# Designing an antibody against a bacterial Mov34/MPN/PAD-1 family protein

A tyrosine on a loop is the only aromatic residue in this largely charged site on a bacterial Mov34/MPN/PAD-1 family protein. All structures and outcomes here are computational predictions, not experimental measurements.

Target: MISIPKKIIEKIAEHAKRDYPIEACGYLTGKDGVVSDIIKMTNTDKSNEHFSFDPNEQFQAVKYARSRGESLIAVYHSHPETPARMSKEDIRLANDVNMKYIIYSVKDDDIKCFSIDKDKNVSEVKIAPV

Starting antibody Fv: VH: EVQLQQSGAELVKPGASVKLSCTASGFSFDSNTIHWVKQRPEQGLEWIGRIKFYILIEKYDPKFQGKATITADTSSNTAYLQLSSLTSEDTAVYYCARRKDVFYWGQGTTLTVSS VL: DIVLTQSQKFMSTSVGDRVSVTCKASQNVYPMLAWYQQKPGQSPKALIYSASKRASGVPDRFTGSGSGTDFTLTISNVQSEDLAEYFCQQHLSFPDTFGGGTKLEIK

Backbone model:
Amino acid sequence: MISIPKKIIEKIAEHAKRDYPIEACGYLTGKDGVVSDIIKMTNTDKSNEHFSFDPNEQFQAVKYARSRGESLIAVYHSHPETPARMSKEDIRLANDVNMKYIIYSVKDDDIKCFSIDKDKNVSEVKIAPV
Amino acid sequence: EVQLQQSGAELVKPGASVKLSCTASGFSFDSNTIHWVKQRPEQGLEWIGRIKFYILIEKYDPKFQGKATITADTSSNTAYLQLSSLTSEDTAVYYCARRKDVFYWGQGTTLTVSS
Amino acid sequence: DIVLTQSQKFMSTSVGDRVSVTCKASQNVYPMLAWYQQKPGQSPKALIYSASKRASGVPDRFTGSGSGTDFTLTISNVQSEDLAEYFCQQHLSFPDTFGGGTKLEIK
């Protein structure tokens, strides 16, 4: 389970709609499975099918979370034209078993959260809006 | 394809409350956000709000805060629109709509508020 | 709230004509603009999504165009069954809003 403020869920959707058809991406900060803030990130790929972070932006995101006594607990990205589920490429790139992976589908106006284990098995994680 | 079936026409008195229903049926339920829209002949289409079925988050147009309450029962795939403190201004056709790429509309429910 | 203005409330045309229905937004909503057709006594039916993409089963004579704040639904080779009211809708920003509608009459 991951607890996400309703305002942050809507900010993910807003970011994804504004950047459509480019994949929006970013981080959620928090502690103990409770999200407290969102960091919108630049998709350096400028692509509708994949995303990459700028390394300097990633470093600043980590510093920001630490300054609040928190960590980056989730990464989010949007799917402009496909459902909210992890693609094969999403799974291939998901290497942190402690990270939550959030996908917002612009097409379906749908949001899902996933975790991945060391064997690349994907499980859906319930989003608890607060 | 998901189909939306709305409850039947309602005739109610001013000051009462009413609860309208919208049941989603069909094979795929993997992305159900149900919207409610009010239509009056001279005022056109007004978006009331929506609910996301699987995380149960609702959002309203501020104009309908306090007037409308949107809920859902995920076990029956049914969304509800409750309207309180009814007046003649609430007389309208109420649509539910499912959003994917665009709205796919239910058949509408006529509400008449009359003394 | 984002206001959508359809400046022509009524339009009259003939079978075979080309007609354009306009929608102006108070701010940039591209591409989150849709068009609906509502025939008398019926619920709205989807025509266009993402400003220019036709919904499933919509004839090629219906085309959507525009960007930024200015959007157009064009009906080429108008048919008698196109007698309807046409609405634009934006869904970029809450609350979702609709244009006031344009009633198309066929002579």

Antibody residues are marked heavy or light and numbered sequentially along each chain. Unmarked residues are the target's.

## Round 1

Problem: Heavy Ile55→Tyr, light Lys53→Phe and light Phe94→Tyr replace, respectively, a faint contact with Ile111, Ile127 and Pro129, a salt bridge to Glu81, and a brush with Glu10. Do these aromatics help?

Solution: The variant scores below the start, with no reliable pose. Losing the salt bridge may contribute.

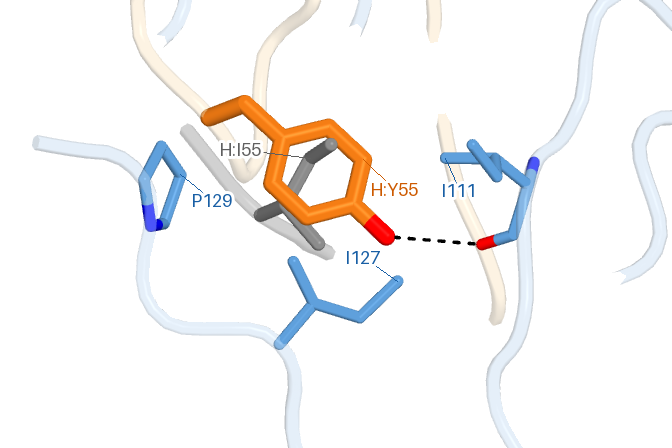
Heavy Ile55→Tyr near Ile111, Ile127 and Pro129, with the old side chain gray, the new orange and the target blue. Each close-up shows one of several predicted models, with close polar atoms joined by dashes; only those that persist from model to model count as bonds in the text.

## Round 2

Problem: Heavy Ser31 hydrogen-bonds to Asp108's backbone, heavy Arg50 pairs with Glu10, and light Leu92 rests against Lys17. What follows from heavy Ser31→Asp, heavy Arg50→Ser and light Leu92→Asp?

Solution: Binding is predicted to be weaker, and the pose is uncertain. Added negative charge plausibly suits the target's acidic patches poorly.

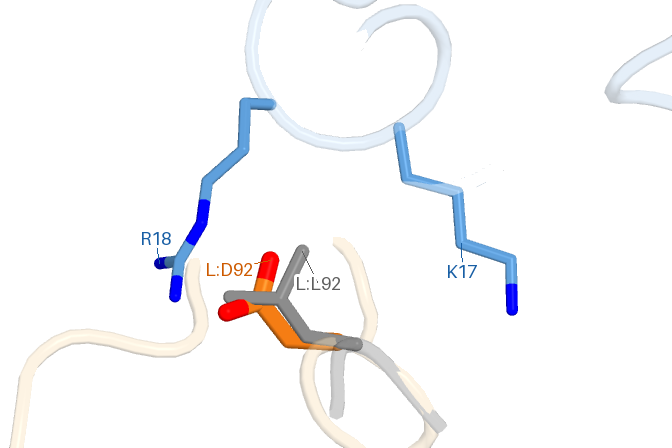
Light Leu92→Asp, overlaid on the earlier pose, beside Lys17 and Arg18.

## Round 3

Problem: Heavy Ser31→Asp, at the Asp108 contact, joins heavy Thr33→Asn and heavy Asp101→Gly, whose original residues graze Asp109 and Lys107, respectively. How does the trio fare?

Solution: It underperforms in silico. Without a dependable pose, contacts cannot explain why.

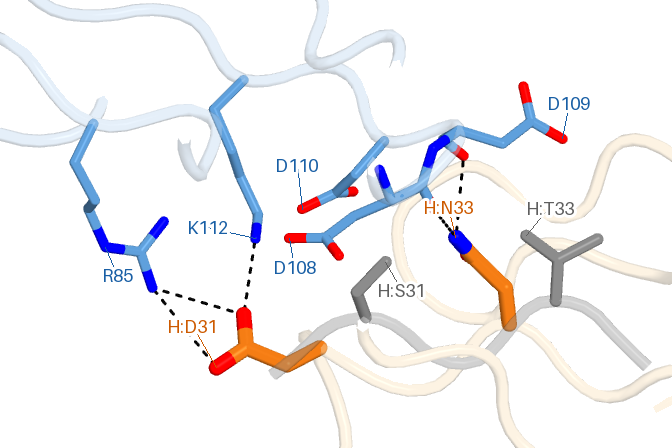
Heavy Ser31→Asp and heavy Thr33→Asn near Asp108, Asp109 and Asp110.

## Round 4

Problem: Heavy Arg50→Thr, heavy Lys52→His and light Leu92→Val alter the salt bridges to Glu10 and Asp109 and the packing against Lys17. What is the effect?

Solution: The predicted effect is negative, and the pose is in doubt. Neither threonine nor mostly neutral histidine is likely to preserve a salt bridge.

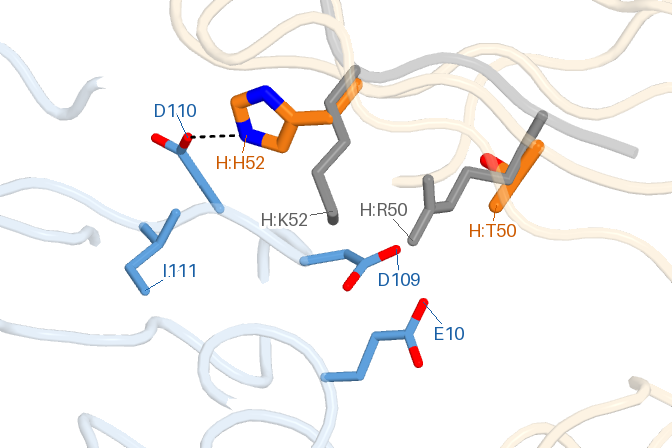
Heavy Lys52→His and heavy Arg50→Thr near Glu10 and Asp109.

## Round 5

Problem: Heavy Lys52 and heavy Lys100 pair with Asp109 and Asp108, while light Leu92 meets Lys17. How do heavy Lys52→Asn, heavy Lys100→Ser and light Leu92→Phe compare?

Solution: The calculation disfavors them and settles on no trustworthy pose. Removing positive charge opposite the aspartates is a possible cause.

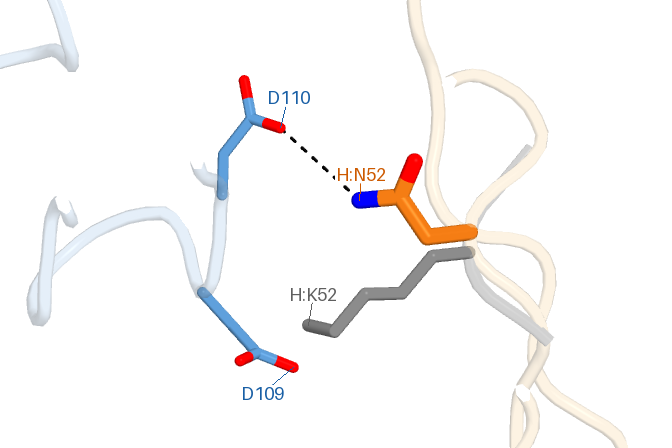
Heavy Lys52→Asn near Asp109 and Asp110.

## Round 6

Problem: Heavy Ser31→Asp, heavy Ile55→Val and light Leu92→Pro change residues touching Asp108, the Pro129 patch (faintly) and Lys17. What happens?

Solution: The variant scores below the starting design, still the current lead. Its pose is too doubtful to single out a swap.

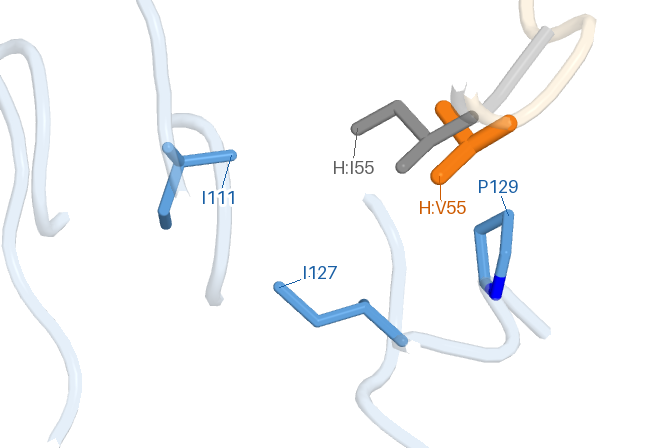
Heavy Ile55→Val, overlaid on the earlier pose, near Ile111, Ile127 and Pro129.

## Round 7

Problem: Heavy Asp101 only skims Lys107. What does heavy Asp101→Gly do alone?

Solution: The variant is predicted to bind more tightly and becomes the current lead. Heavy Gly101 makes a backbone-to-backbone hydrogen bond with Lys107, and light Ser50 now meets Tyr20. Glycine's small size and flexibility probably allow a closer approach, a benefit that round 3's other swaps apparently masked.

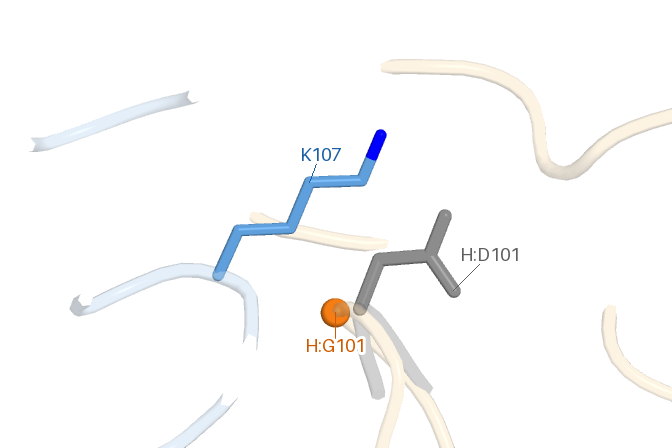
Heavy Asp101→Gly beside Lys107.

## Round 8

Problem: Heavy Glu58 has no lasting target contact. Does heavy Glu58→Thr matter?

Solution: The swap underperforms in silico. Threonine makes no lasting contact either, so the contacts leave this unexplained.

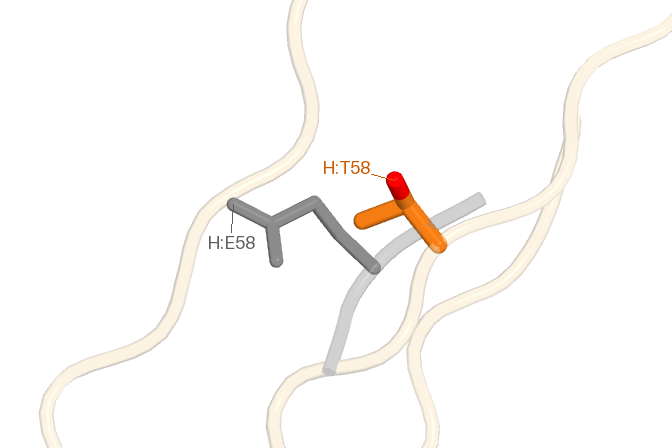
Heavy Glu58→Thr, with no target residue close enough to draw.

## Round 9

Problem: Heavy Thr33 grazes Asp109, heavy Tyr54 leans on Lys112, and heavy Arg99 brushes Lys107 and Asp108. How do heavy Thr33→Asn, heavy Tyr54→Arg and heavy Arg99→Tyr fare?

Solution: The calculation favors the set, making it the current lead. Heavy Asn33 hydrogen-bonds to Asp109's backbone, and heavy Tyr99 lies against Asp108 and Asp109. Heavy Arg54 pairs with Asp110 and bonds to Ile111's backbone, though it sits against like-charged Lys112. Together these gains seem to outweigh lost packing of heavy Ile55 on Ile127 and light Met32 on Val106.

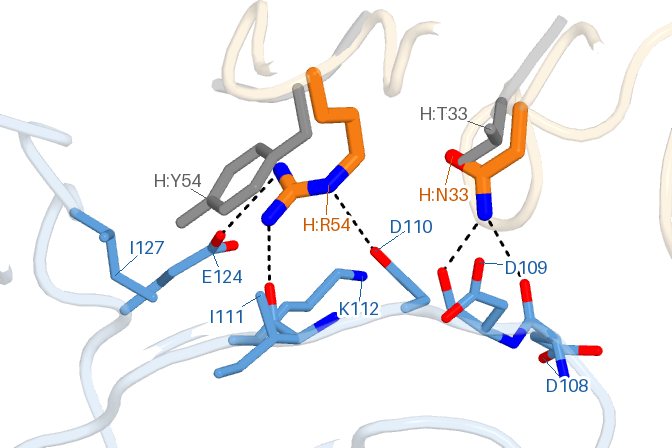
Heavy Tyr54→Arg and heavy Thr33→Asn near Asp109, Asp110, Ile111 and Lys112.

## Round 10

Problem: Heavy Asn33 bonds to Asp109's backbone, light Ser50 skims Tyr20, and light Leu92 covers Lys17 and Arg18. What about heavy Asn33→Ser, light Ser50→Arg and light Leu92→Asn?

Solution: The variant is predicted to bind far more weakly. Light Arg50 packs against Tyr20, but the other new residues hardly reach the target. Heavy Arg54 loses Asp110, heavy Lys59 loses Glu10, light Lys53 loses Tyr20, and heavy Lys100 nears like-charged Lys107. This suggests widespread loosening.

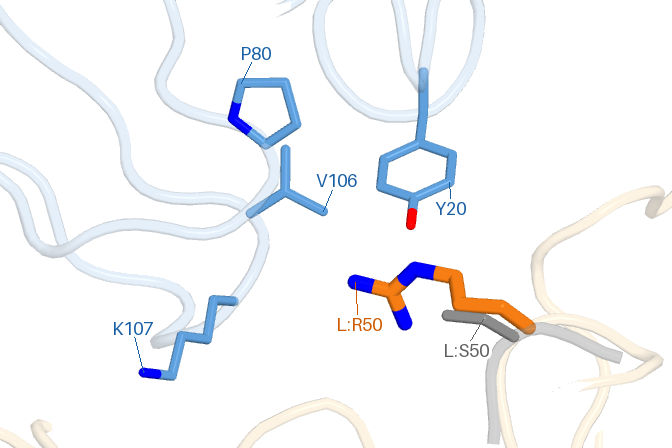
Light Ser50→Arg near Tyr20, Val106 and Lys107.

## Round 11

Problem: Light Tyr49, in the framework, just reaches Lys107. What does light Tyr49→Asn change?

Solution: It scores about level with the current lead and is not kept. The contact disappears, while light Asn28 gains a backbone hydrogen bond with Arg18. The ring apparently contributes little.

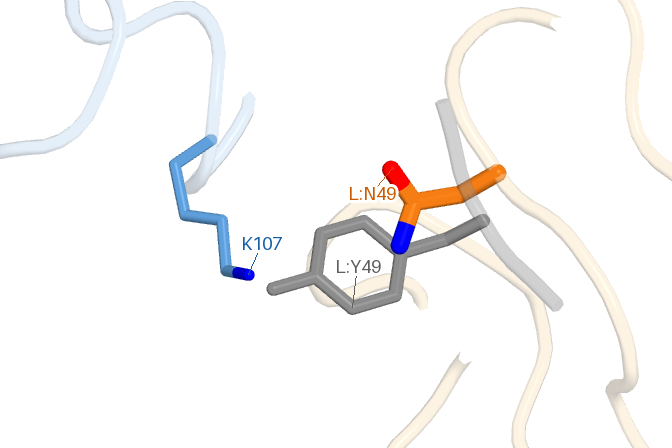
Light Tyr49→Asn near Lys107.

## Round 12

Problem: Light Tyr30 has no persistent target contact. How does light Tyr30→Lys compare?

Solution: The predicted effect is roughly neutral, and the current lead stays. Lysine lies against Arg18 and bonds to its backbone, but light Leu92 loses Arg18 and heavy Lys59 loses its packing on Glu10. These changes may cancel.

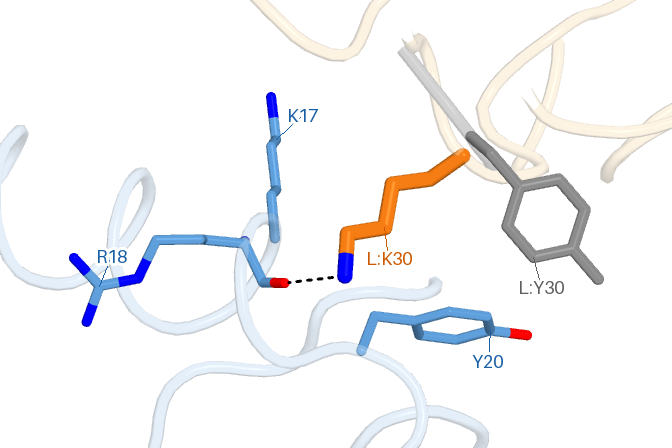
Light Tyr30→Lys near Lys17, Arg18 and Tyr20.

## Round 13

Problem: Heavy Ser31 now only grazes Asp108. What does heavy Ser31→Asp do alone?

Solution: It is disfavored by the calculation. The new carboxylate sits near Asp110, suggesting repulsion that may also have hurt rounds 2, 3 and 6.

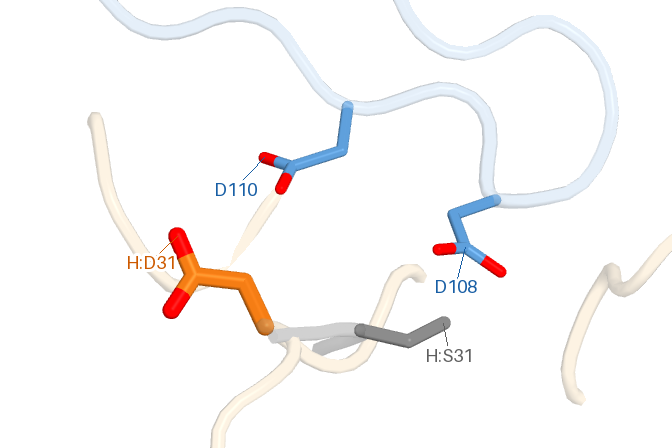
Heavy Ser31→Asp near Asp108 and Asp110.

## Round 14

Problem: Heavy Asp30 pairs with Arg85, heavy Arg50 brushes Glu10, and light Leu92 covers Lys17 and Arg18. What follows from heavy Asp30→Ile, heavy Arg50→Lys and light Leu92→Lys?

Solution: The set scores below the current lead. Heavy Lys50 pairs with Asp109, but the Arg85 bridge goes, light Lys92 scarcely meets Lys17, and light Lys53 loses its hydrogen bond to Tyr20. The losses presumably dominate.

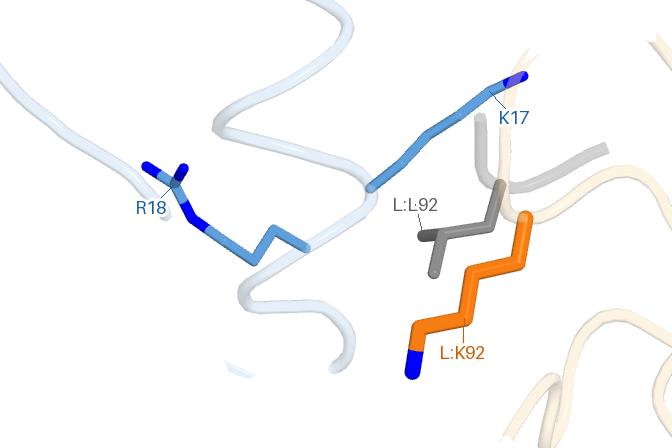
Light Leu92→Lys beside Lys17 and Arg18.

## Round 15

Problem: Heavy Ile57 rests on Lys6 and Pro129, light Tyr30 lacks a stable partner, and light Pro31 meets Tyr20. How do heavy Ile57→Leu, light Tyr30→Lys and light Pro31→Ile fare?

Solution: The combination outperforms the current lead by a wide margin in silico and replaces it. Heavy Leu57 adds Ile9 to its packing, and heavy Glu58 pairs with Lys6. Light Lys30 bonds to the backbone of Lys17, Arg18 and Tyr20, while light Ile31 keeps the Tyr20 contact. Heavy Lys100 loses its bridge to Asp108, and the heavy Gly101–Lys107 and light Lys53–Tyr20 hydrogen bonds go. Since light Tyr30→Lys alone was neutral, the gain probably needs at least one companion swap, perhaps through better hydrophobic fit.

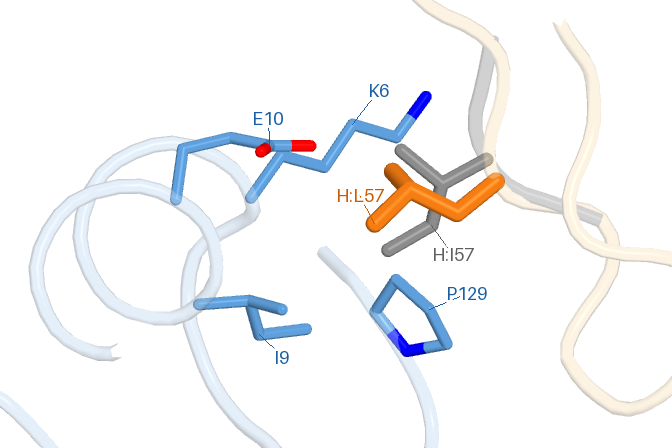
Heavy Ile57→Leu near Lys6, Ile9 and Pro129.

## What the target wants

The best design carries the swaps of rounds 7, 9 and 15. It is predicted to bind far more tightly than the start, with a confidently modelled interface.

Final design: VH: EVQLQQSGAELVKPGASVKLSCTASGFSFDSNNIHWVKQRPEQGLEWIGRIKFRILLEKYDPKFQGKATITADTSSNTAYLQLSSLTSEDTAVYYCARYKGVFYWGQGTTLTVSS VL: DIVLTQSQKFMSTSVGDRVSVTCKASQNVKIMLAWYQQKPGQSPKALIYSASKRASGVPDRFTGSGSGTDFTLTISNVQSEDLAEYFCQQHLSFPDTFGGGTKLEIK

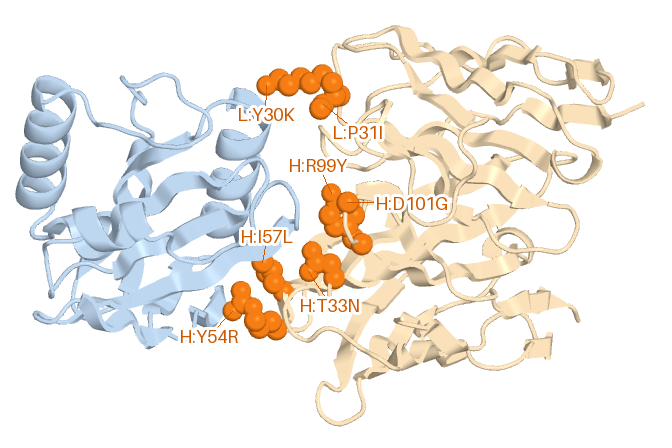
The final complex, with the target pale blue, the antibody pale orange and changed side chains as orange spheres.

The predictions favor hydrogen-bond donors and positive charge facing acidic residues: heavy Asn33 and heavy Lys52 at Asp109, heavy Arg50 and heavy Lys59 at Glu10, and heavy Arg54, now paired with Glu124. Heavy Tyr99 covers Asp108 and Asp109, heavy Glu58 complements Lys6, and glycine is preferred to aspartate at heavy 101.

Aliphatic side chains appear to suit the remaining patches: heavy Ile55 and heavy Leu57 around Pro129, light Ile31 and light Met32 on Tyr20, and light Leu92 along Lys17. Nearby, light Lys30 and light His91 supply hydrogen bonds involving backbone atoms.

The calculations argue against aspartate at heavy 31 and threonine at heavy 58. Replacing heavy Arg50, heavy Lys52 or light Leu92 also accompanies poorer predictions every time, although none is tested alone.